The target is a GFA family protein from Pseudomonadota.

Target sequence: MQRTARCHCGNLTVECRGEPVNVFMCHCEMCQRRTGTAFNLGAWFPQGDVKISGPRKSYQRSGELGAQWTFQFCPNCGTSVCWTLESVFPDQVGVAVGCFADPGFPAPTLSFYGARRHAWLTQPAATPSHLGTLGSELE

Starting nanobody, numbered sequentially along the chain: DVQLQASGGGSVQAGGSLRLSCVASQNILRFFNMGWYRQVPGSQRERVALIGPTGAHYAGSVEGRFTISRDNAKNSIYLQMNNLKPEDSAVYYCRANDWGSYWGQGTQVTVSS

The predicted pose of the binder on its target:
């Protein structure tokens, strides 16, 4: 199976082979600001199963625990399509689930920064929800 | 601290099968993924298979022959290796990832022609 994520204008594409390894929700402030929505819905794939094509620019920032995130976005339309966390997961690529525009995409199995979750937002049943990052207290 | 215990290696003839097991000391639902890697002397470790809550991925050289699976209740992952070839001989390691990386001790797989 192969799925393709696309930016808004279609110039930046990310082809993904196979099912995602993990699908997650993140409610942290930076994910809300980056996506312009109530949370980030992301999926991790092994780097060897991902092909990125088209023009892109990068934005780098430090996250929790000093990890270096690199986010890639389309210079024409601005859509942030994928990211890496090379200092921690050098062999994986994160992809924005909304860029697949596929309602059949697998549901999230983990949720982070629940303390920052919008109060009106509910999650799929049986999704473990952490108040912060991995290993933090469950809601 | 996370500890991973890999087992199930051994010697088989080409065409044979083996099943590797890896038991984690903690609830595996905490990890983004777990997987199997292998290493021959003088080479870097290579990913053989990776599994998370939503899917599994395989190296091209083992696709169709190896199956990774996960048992959340037993905090374990497994690698079923069928139709083994001499080039599958290696030390096999299990790995788990949260924001860190944790490795089990290796288990030797030897496939004779």
């Amino acid at each position: 199976m192969q799925r393709t994520a696309r930016c808004h204008c279609g110039n930046l594409t990310v082809e993904c082979r196979g099912e995602p390894v993990n699908v997650f929700m993140c409610h942290c402030e930076m994910c809300q600001r980056r996506t312009g929505t109530a949370f980030n819905l992301g999926a991790w794939f092994p780097q060897g199963d991902v092909k990125i094509s088209g023009p892109r620019k990068s934005y780098q920032r430090s996250g929790e625990l000093g990890a270096q995130w690199t986010f890639q976005f389309c210079p024409n339309c601005g859509t942030s399509v994928c990211w890496t966390l090379e200092s921690v997961f050098p062999d994986q690529v994160g992809v924005a689930v909304g860029c697949f525009a596929d309602p059949g995409f697998p549901a999230p199995t983990l949720s982070f920064y629940g303390a920052r979750r919008h109060a009106w937002l509910t999650q799929p049943a049986a999704t473990p929800s952490h108040l912060g990052t991995l290993g933090s207290e469950l809601e | 601290d996370v500890q991973l215990q890999a087992s199930g290696g051994g010697s088989v003839q080409a065409g044979g099968s083996l099943r590797l097991s890896c038991v984690a000391s903690q609830n595996i639902l905490r990890f983004f993924n777990m997987g199997w890697y292998r290493q021959v002397p003088g080479s870097q470790r290579e990913r053989v298979a990776l599994i998370g809550p939503t899917g599994a991925h395989y190296a091209g050289s083992v696709e169709g022959r190896f199956t990774i699976s996960r048992d959340n209740a037993k905090n374990s992952i497994y690698l079923q290796m069928n139709n083994l070839k001499p080039e599958d001989s290696a030390v096999y390691y299990c790995r788990a990832n949260d924001w860190g990386s944790y490795w089990g001790q290796g288990t030797q797989v030897t496939v004779s022609s």

None of these binders was made or tested, so every structure and binding effect here is a prediction.

## Step 1: Leu50Pro

With Leu50Pro in the binder's CDR2, predicted binding was weaker than for the starting design. Neither version settled into a reliable pose, so contacts could not explain the drop. Proline restricts the backbone and removes an amide hydrogen, which may have been unwelcome here. Leu50 stayed.

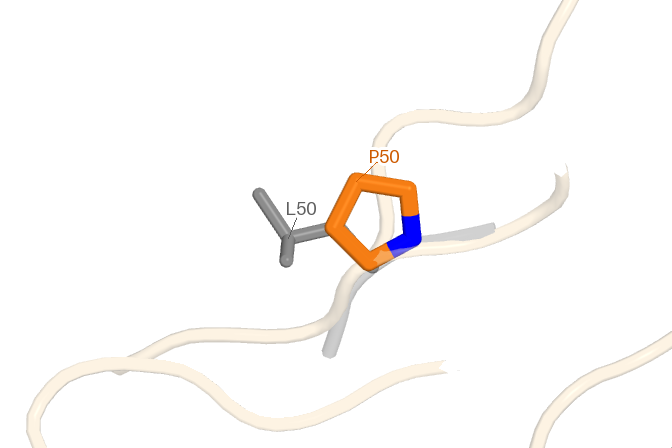
Leu50Pro with the old binder laid onto the new pose, old side chain gray and new one orange; target residues, blue in these close-ups, are too distant to appear. Each close-up shows one of several predicted models, with close polar atoms joined by dashes; only those that persist from model to model count as bonds in the text.

## Step 2: Phe32Tyr

With Phe32Tyr in CDR1, the binder was predicted to underperform the incumbent, still the starting design. The swap added only a hydroxyl to the ring, a group that is costly to bury without a partner. Both poses were too uncertain to show whether that was the cause, and Phe32 was retained.

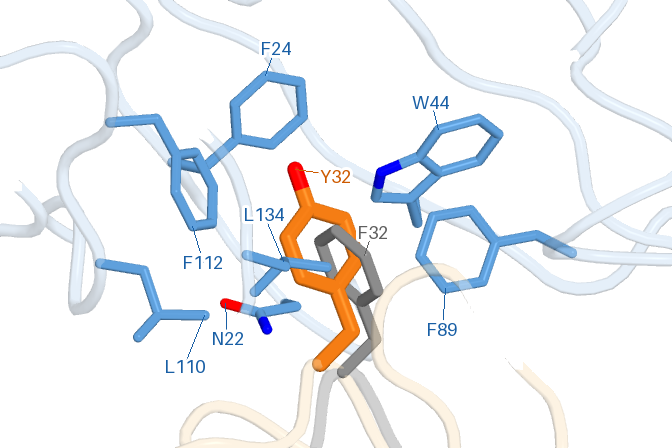
Phe32Tyr near target Asn22, Phe24, Trp44, Phe89, Leu110 and Phe112.

## Step 3: Asn33Ser

The computed effect of Asn33Ser, also in CDR1, was positive for binding. Where the starting design had no dependable placement, this variant had a defined one, with Ser33 just grazing target Val21 and Gln92. Such light contact suggested that the smaller side chain helped by making room, more than by gripping anything. This became the incumbent.

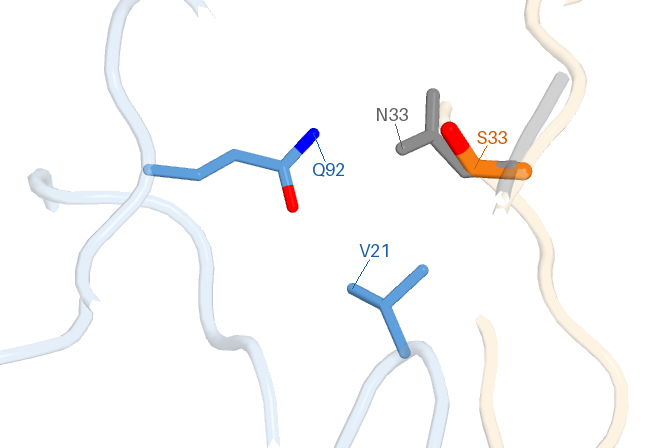
Asn33Ser beside target Val21 and Gln92.

## Step 4: His57Lys

His57Lys in CDR2 was expected to weaken binding sharply. His57 had rested against target Gly18 and Pro46 while hydrogen bonding to Asp49 and the backbone of Glu19. With lysine, the model could no longer place the binder reliably. A positive charge might seem suited to those acidic neighbors, but a flexible chain probably could not reproduce the ring's packing and bond geometry. His57 stayed.

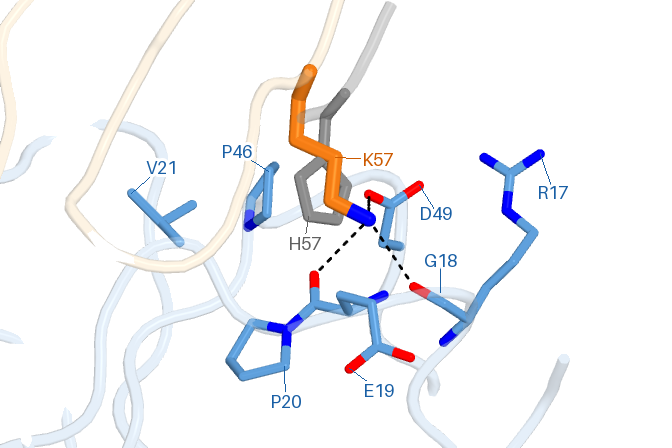
His57Lys with target Gly18, Glu19, Pro46, Asp49 and their neighbors.

## Step 5: Trp99Tyr

Here Trp99Tyr, in CDR3, lowered predicted binding. Trp99 had lain against target Trp69, Leu85, Val88, Phe89, Thr133 and Leu134, and had hydrogen bonded to Thr133. The tyrosine variant lacked a trustworthy pose. Its rigid ring and polar tip may have fitted this largely hydrophobic patch poorly, and the swap was dropped.

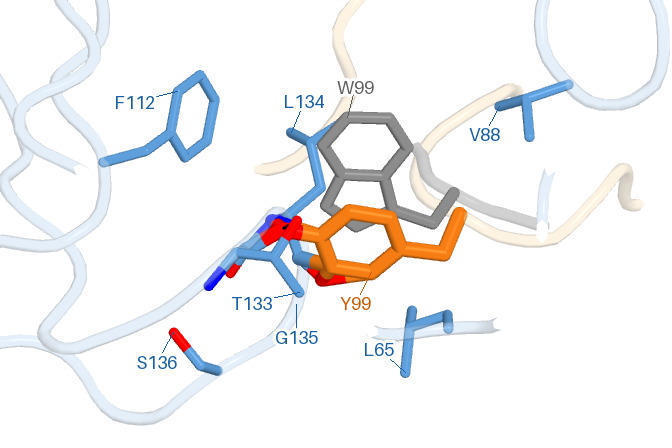
Trp99Tyr among target Leu65, Val88, Phe112, Thr133 and Leu134.

## Step 6: Gly52Gln

For the Gly52Gln variant, predicted binding strength shrank greatly. Gly52, in CDR2, had only brushed target Val21, yet glutamine left the binder without a settled pose. Glycine can matter through the space it leaves or the backbone angles it allows, and either might have applied. The incumbent stood.

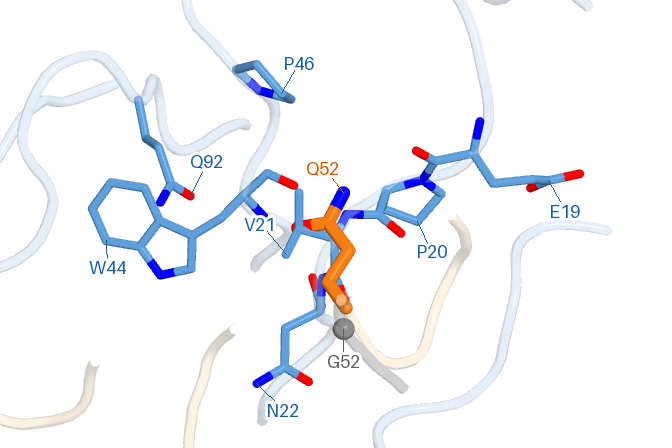
Gly52Gln laid onto the earlier design's pose, near target Pro20, Val21, Asn22, Trp44 and Gln92.

## Step 7: Gly52Tyr

With Gly52Tyr in place, modelled binding was far weaker than for the incumbent. The faint contact with target Val21 again gave way to an uncertain placement. An aromatic ring did no more to rescue this position than a flexible amide had, hinting that bulk itself was the trouble. Gly52 remained.

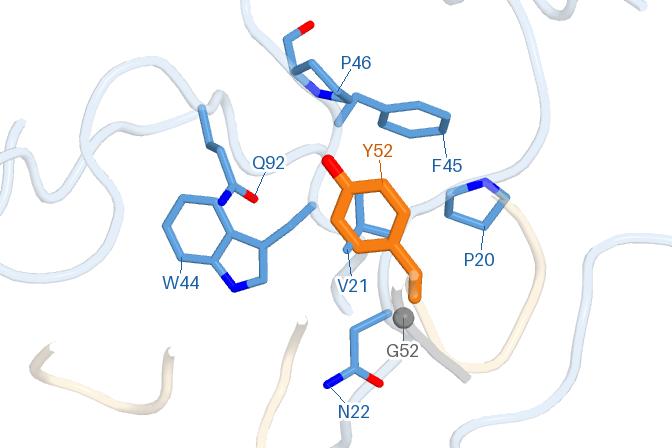
Gly52Tyr laid onto the earlier design's pose, near target Val21, Asn22, Trp44, Phe45 and Pro46.

## Step 8: Gly55Asp

With Gly55Asp in CDR2, the binder was predicted to fall far short of the incumbent. Gly55 had formed a backbone-to-backbone hydrogen bond with target Pro20, whereas the aspartate variant had no convincing pose. A carboxylate may have been poorly suited to a spot beside nonpolar Pro20 and negatively charged Glu19. The swap was discarded.

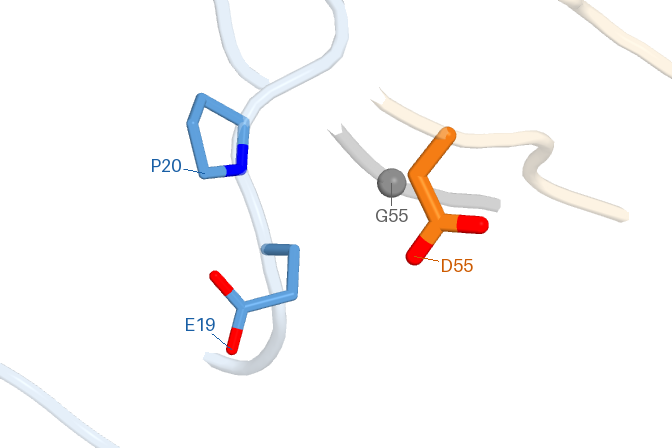
Gly55Asp beside target Glu19 and Pro20.

## Step 9: Phe31Met

Against the incumbent, the computed outcome of Phe31Met in CDR1 was flat. Phe31 had only skimmed target Asn22 and Leu110, and Met31 made no lasting contact. Elsewhere, binder Asn97 gained packing against target Phe89, while binder Thr54 lost its packing against Pro106. Position 31 seemed peripheral, and the incumbent kept its phenylalanine.

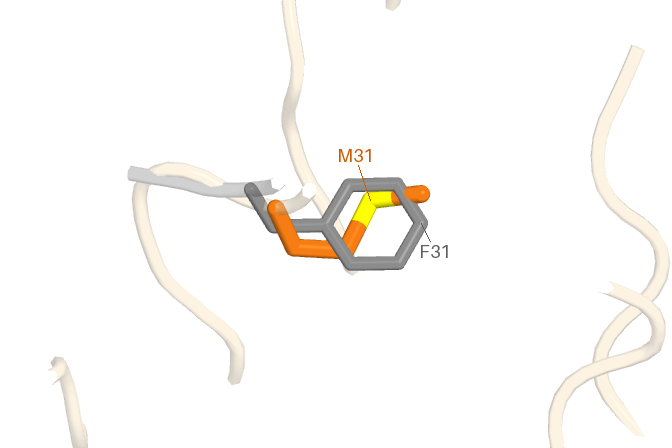
Phe31Met, with no target residue near enough to be drawn.

## Step 10: His57Val

His57Val was expected to weaken binding severely. Valine's side chain could offer none of histidine's hydrogen bonds to target Asp49 and the Glu19 backbone, and it had less reach toward Gly18 and Pro46. The pose became unreliable, as it had with lysine. Neither charge nor hydrophobicity alone appeared to replace a flat, polar ring, so His57 was kept.

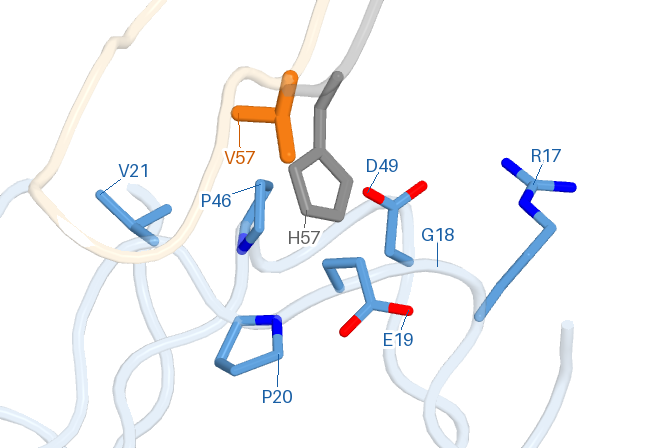
His57Val with target Gly18, Glu19, Pro46, Asp49 and their neighbors.

## Step 11: Pro53Phe

Here Pro53Phe, in CDR2, raised predicted binding. Pro53 had packed against target Asn22 and Thr109. Phe53 kept the Thr109 contact, reached Leu110, and used its backbone to hydrogen bond with Asn22 and the backbone of Val21. Replacing proline frees an amide hydrogen, so the gain plausibly came from the backbone as well as the larger nonpolar side chain.

Its neighbors adjusted too. Binder Thr54 gained packing against target Asn22 and a hydrogen bond to the Val23 backbone, while binder Phe32 left Asn22, Trp44 and Leu110 and picked up Val88. The new incumbent carried Asn33Ser/Pro53Phe.

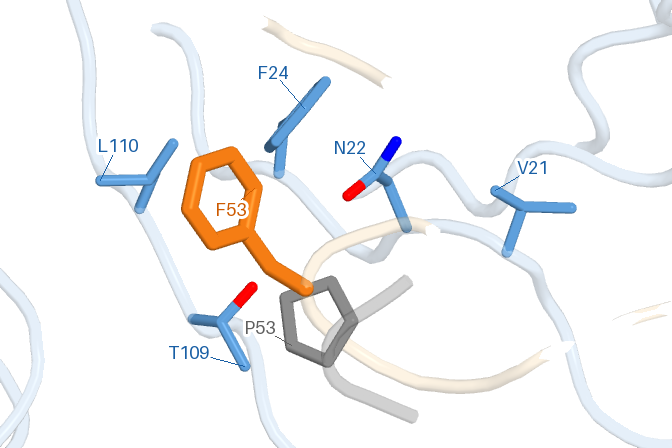
Pro53Phe among target Val21, Asn22, Phe24, Thr109 and Leu110.

## Step 12: His57Lys

For His57Lys, now on the Phe53 background, predicted binding strength fell steeply. In this incumbent, His57 packed against target Pro46 and hydrogen bonded to Asp49. Lysine once more left the binder's placement in doubt, suggesting that the nearby improvement had not eased the need for histidine. The swap was dropped.

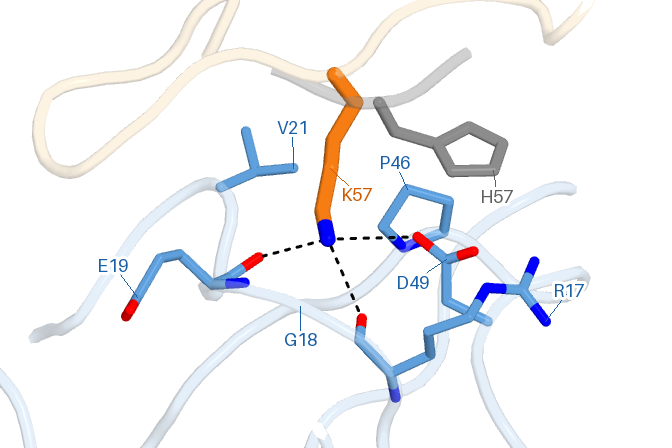
His57Lys near target Arg17, Gly18, Glu19, Val21, Pro46 and Asp49.

## Step 13: Gly52Asn

With Gly52Asn in place, computed binding was much weaker than for the incumbent. Gly52 had been in glancing contact with target Val21 and Asn22, and the variant had no dependable pose. Asparagine is smaller than glutamine or tyrosine and often tolerates glycine-like backbone angles, so its failure leaned toward lack of space as the explanation. Gly52 stayed.

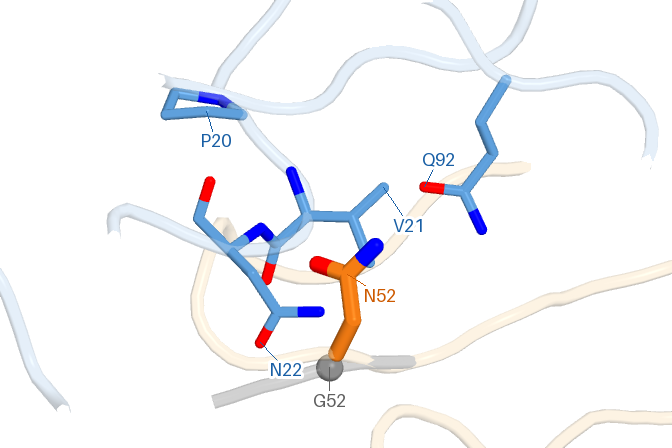
Gly52Asn laid onto the earlier design's pose, near target Pro20, Val21, Asn22 and Gln92.

## Step 14: Trp99Met

With Trp99Met, the binder was predicted to roughly match the incumbent. By now Trp99 packed against target Leu65, Val88 and Thr133; methionine held on to Leu65 and Val88 but lost Thr133. An aromatic ring was apparently dispensable. A pliable, nonpolar chain may have adapted where tyrosine could not, although the two were tried on different backgrounds. With no clear gain, Trp99 was retained.

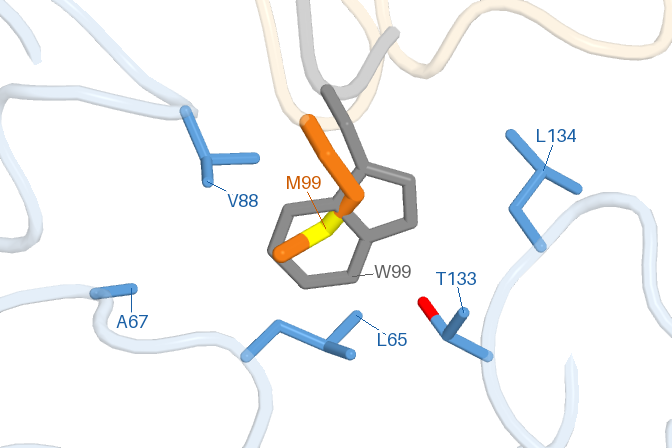
Trp99Met among target Leu65, Ala67, Val88, Thr133 and Leu134.

## Step 15: Gly55Leu

The computed effect of Gly55Leu was strongly positive for binding. Gly55 had made backbone-to-backbone hydrogen bonds with target Pro20 and Val21. Leu55 gave these up and packed against Pro20 and Thr109 instead. Given the aspartate result, the site seemed to have room for a side chain but to prefer a nonpolar one.

The changes spread further. Binder Phe53 lost its Val21 backbone bond and its Thr109 contact but gained target Phe24 and Leu134, and binder Thr54 stopped packing against Pro20. In the binder's framework, Arg47 formed a salt bridge with target Asp49. Some of the benefit may have come from this resettling. The incumbent became Asn33Ser/Pro53Phe/Gly55Leu.

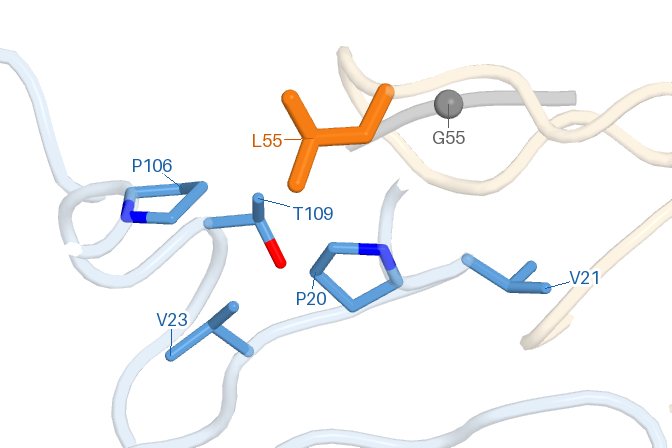
Gly55Leu among target Pro20, Val21, Val23, Pro106 and Thr109.

## Step 16: Gly52Val

Gly52Val was expected to reduce binding drastically. Gly52 still sat lightly against target Val21 and Asn22, and valine cost the binder its well-defined pose. A compact hydrophobic group thus joined the amides and the aromatic ring in faring badly, consistent with a gap too tight for any of them. The incumbent was unchanged.

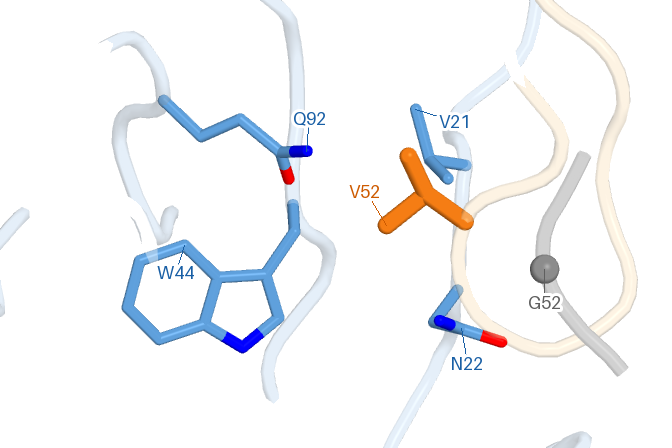
Gly52Val laid onto the earlier design's pose, near target Val21, Asn22, Trp44 and Gln92.

## What this target wants from a binder

The best design was Asn33Ser/Pro53Phe/Gly55Leu, with a confidently modelled interface and far better predicted binding than the start.

Its sequence: DVQLQASGGGSVQAGGSLRLSCVASQNILRFFSMGWYRQVPGSQRERVALIGFTLAHYAGSVEGRFTISRDNAKNSIYLQMNNLKPEDSAVYYCRANDWGSYWGQGTQVTVSS

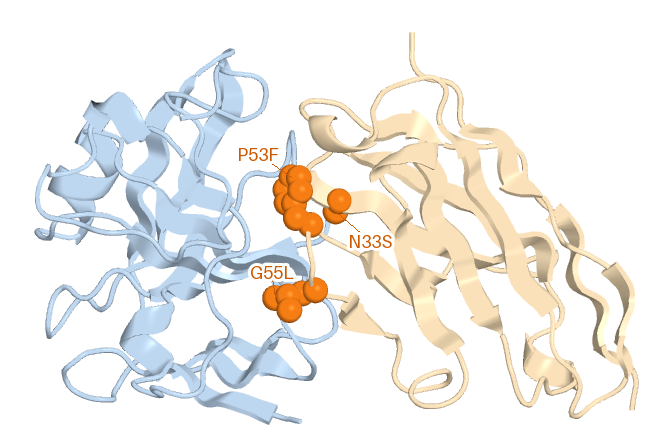
The final complex, with the target pale blue, the binder pale orange and the side chains that differ from the start as orange spheres.

The predictions favored a CDR2 fitted closely along target residues 17 to 24, with nonpolar side chains at binder positions 53 and 55. Phe53 covered target Asn22, Phe24, Leu110 and Leu134 while its backbone bonded to Asn22, and Leu55 lay against Pro20 and Thr109. Position 57 favored histidine, which combined packing against target Gly18 and Pro46 with hydrogen bonds to Asp49 and the Glu19 backbone. Binder Leu50 added contact with Val21.

The other loops supplied more hydrophobic surface. Binder Phe32 met target Phe24, Val88, Phe89, Phe112 and Leu134, with a backbone bond to Asn22. Position 99 accepted tryptophan or methionine against target Leu65 and Val88, while position 31 seemed to matter little.

Salt bridges joined binder Arg47 to target Asp49, binder Glu63 to target Arg17, and binder Arg95 to target Asp91, and the backbone of binder Tyr58 also bonded to Arg17. None of these binder positions was varied, so their worth remained open, as did the cost of Arg47 lying near the like-charged Arg17.

The models also favored staying small, with serine over asparagine at 33 and glycine over everything tried at 52. They argued most strongly against adding bulk at 52, aspartate at 55, and lysine or valine at 57. They also disfavored tyrosine at 99 and, though only before a reliable pose had emerged, tyrosine at 32 and proline at 50.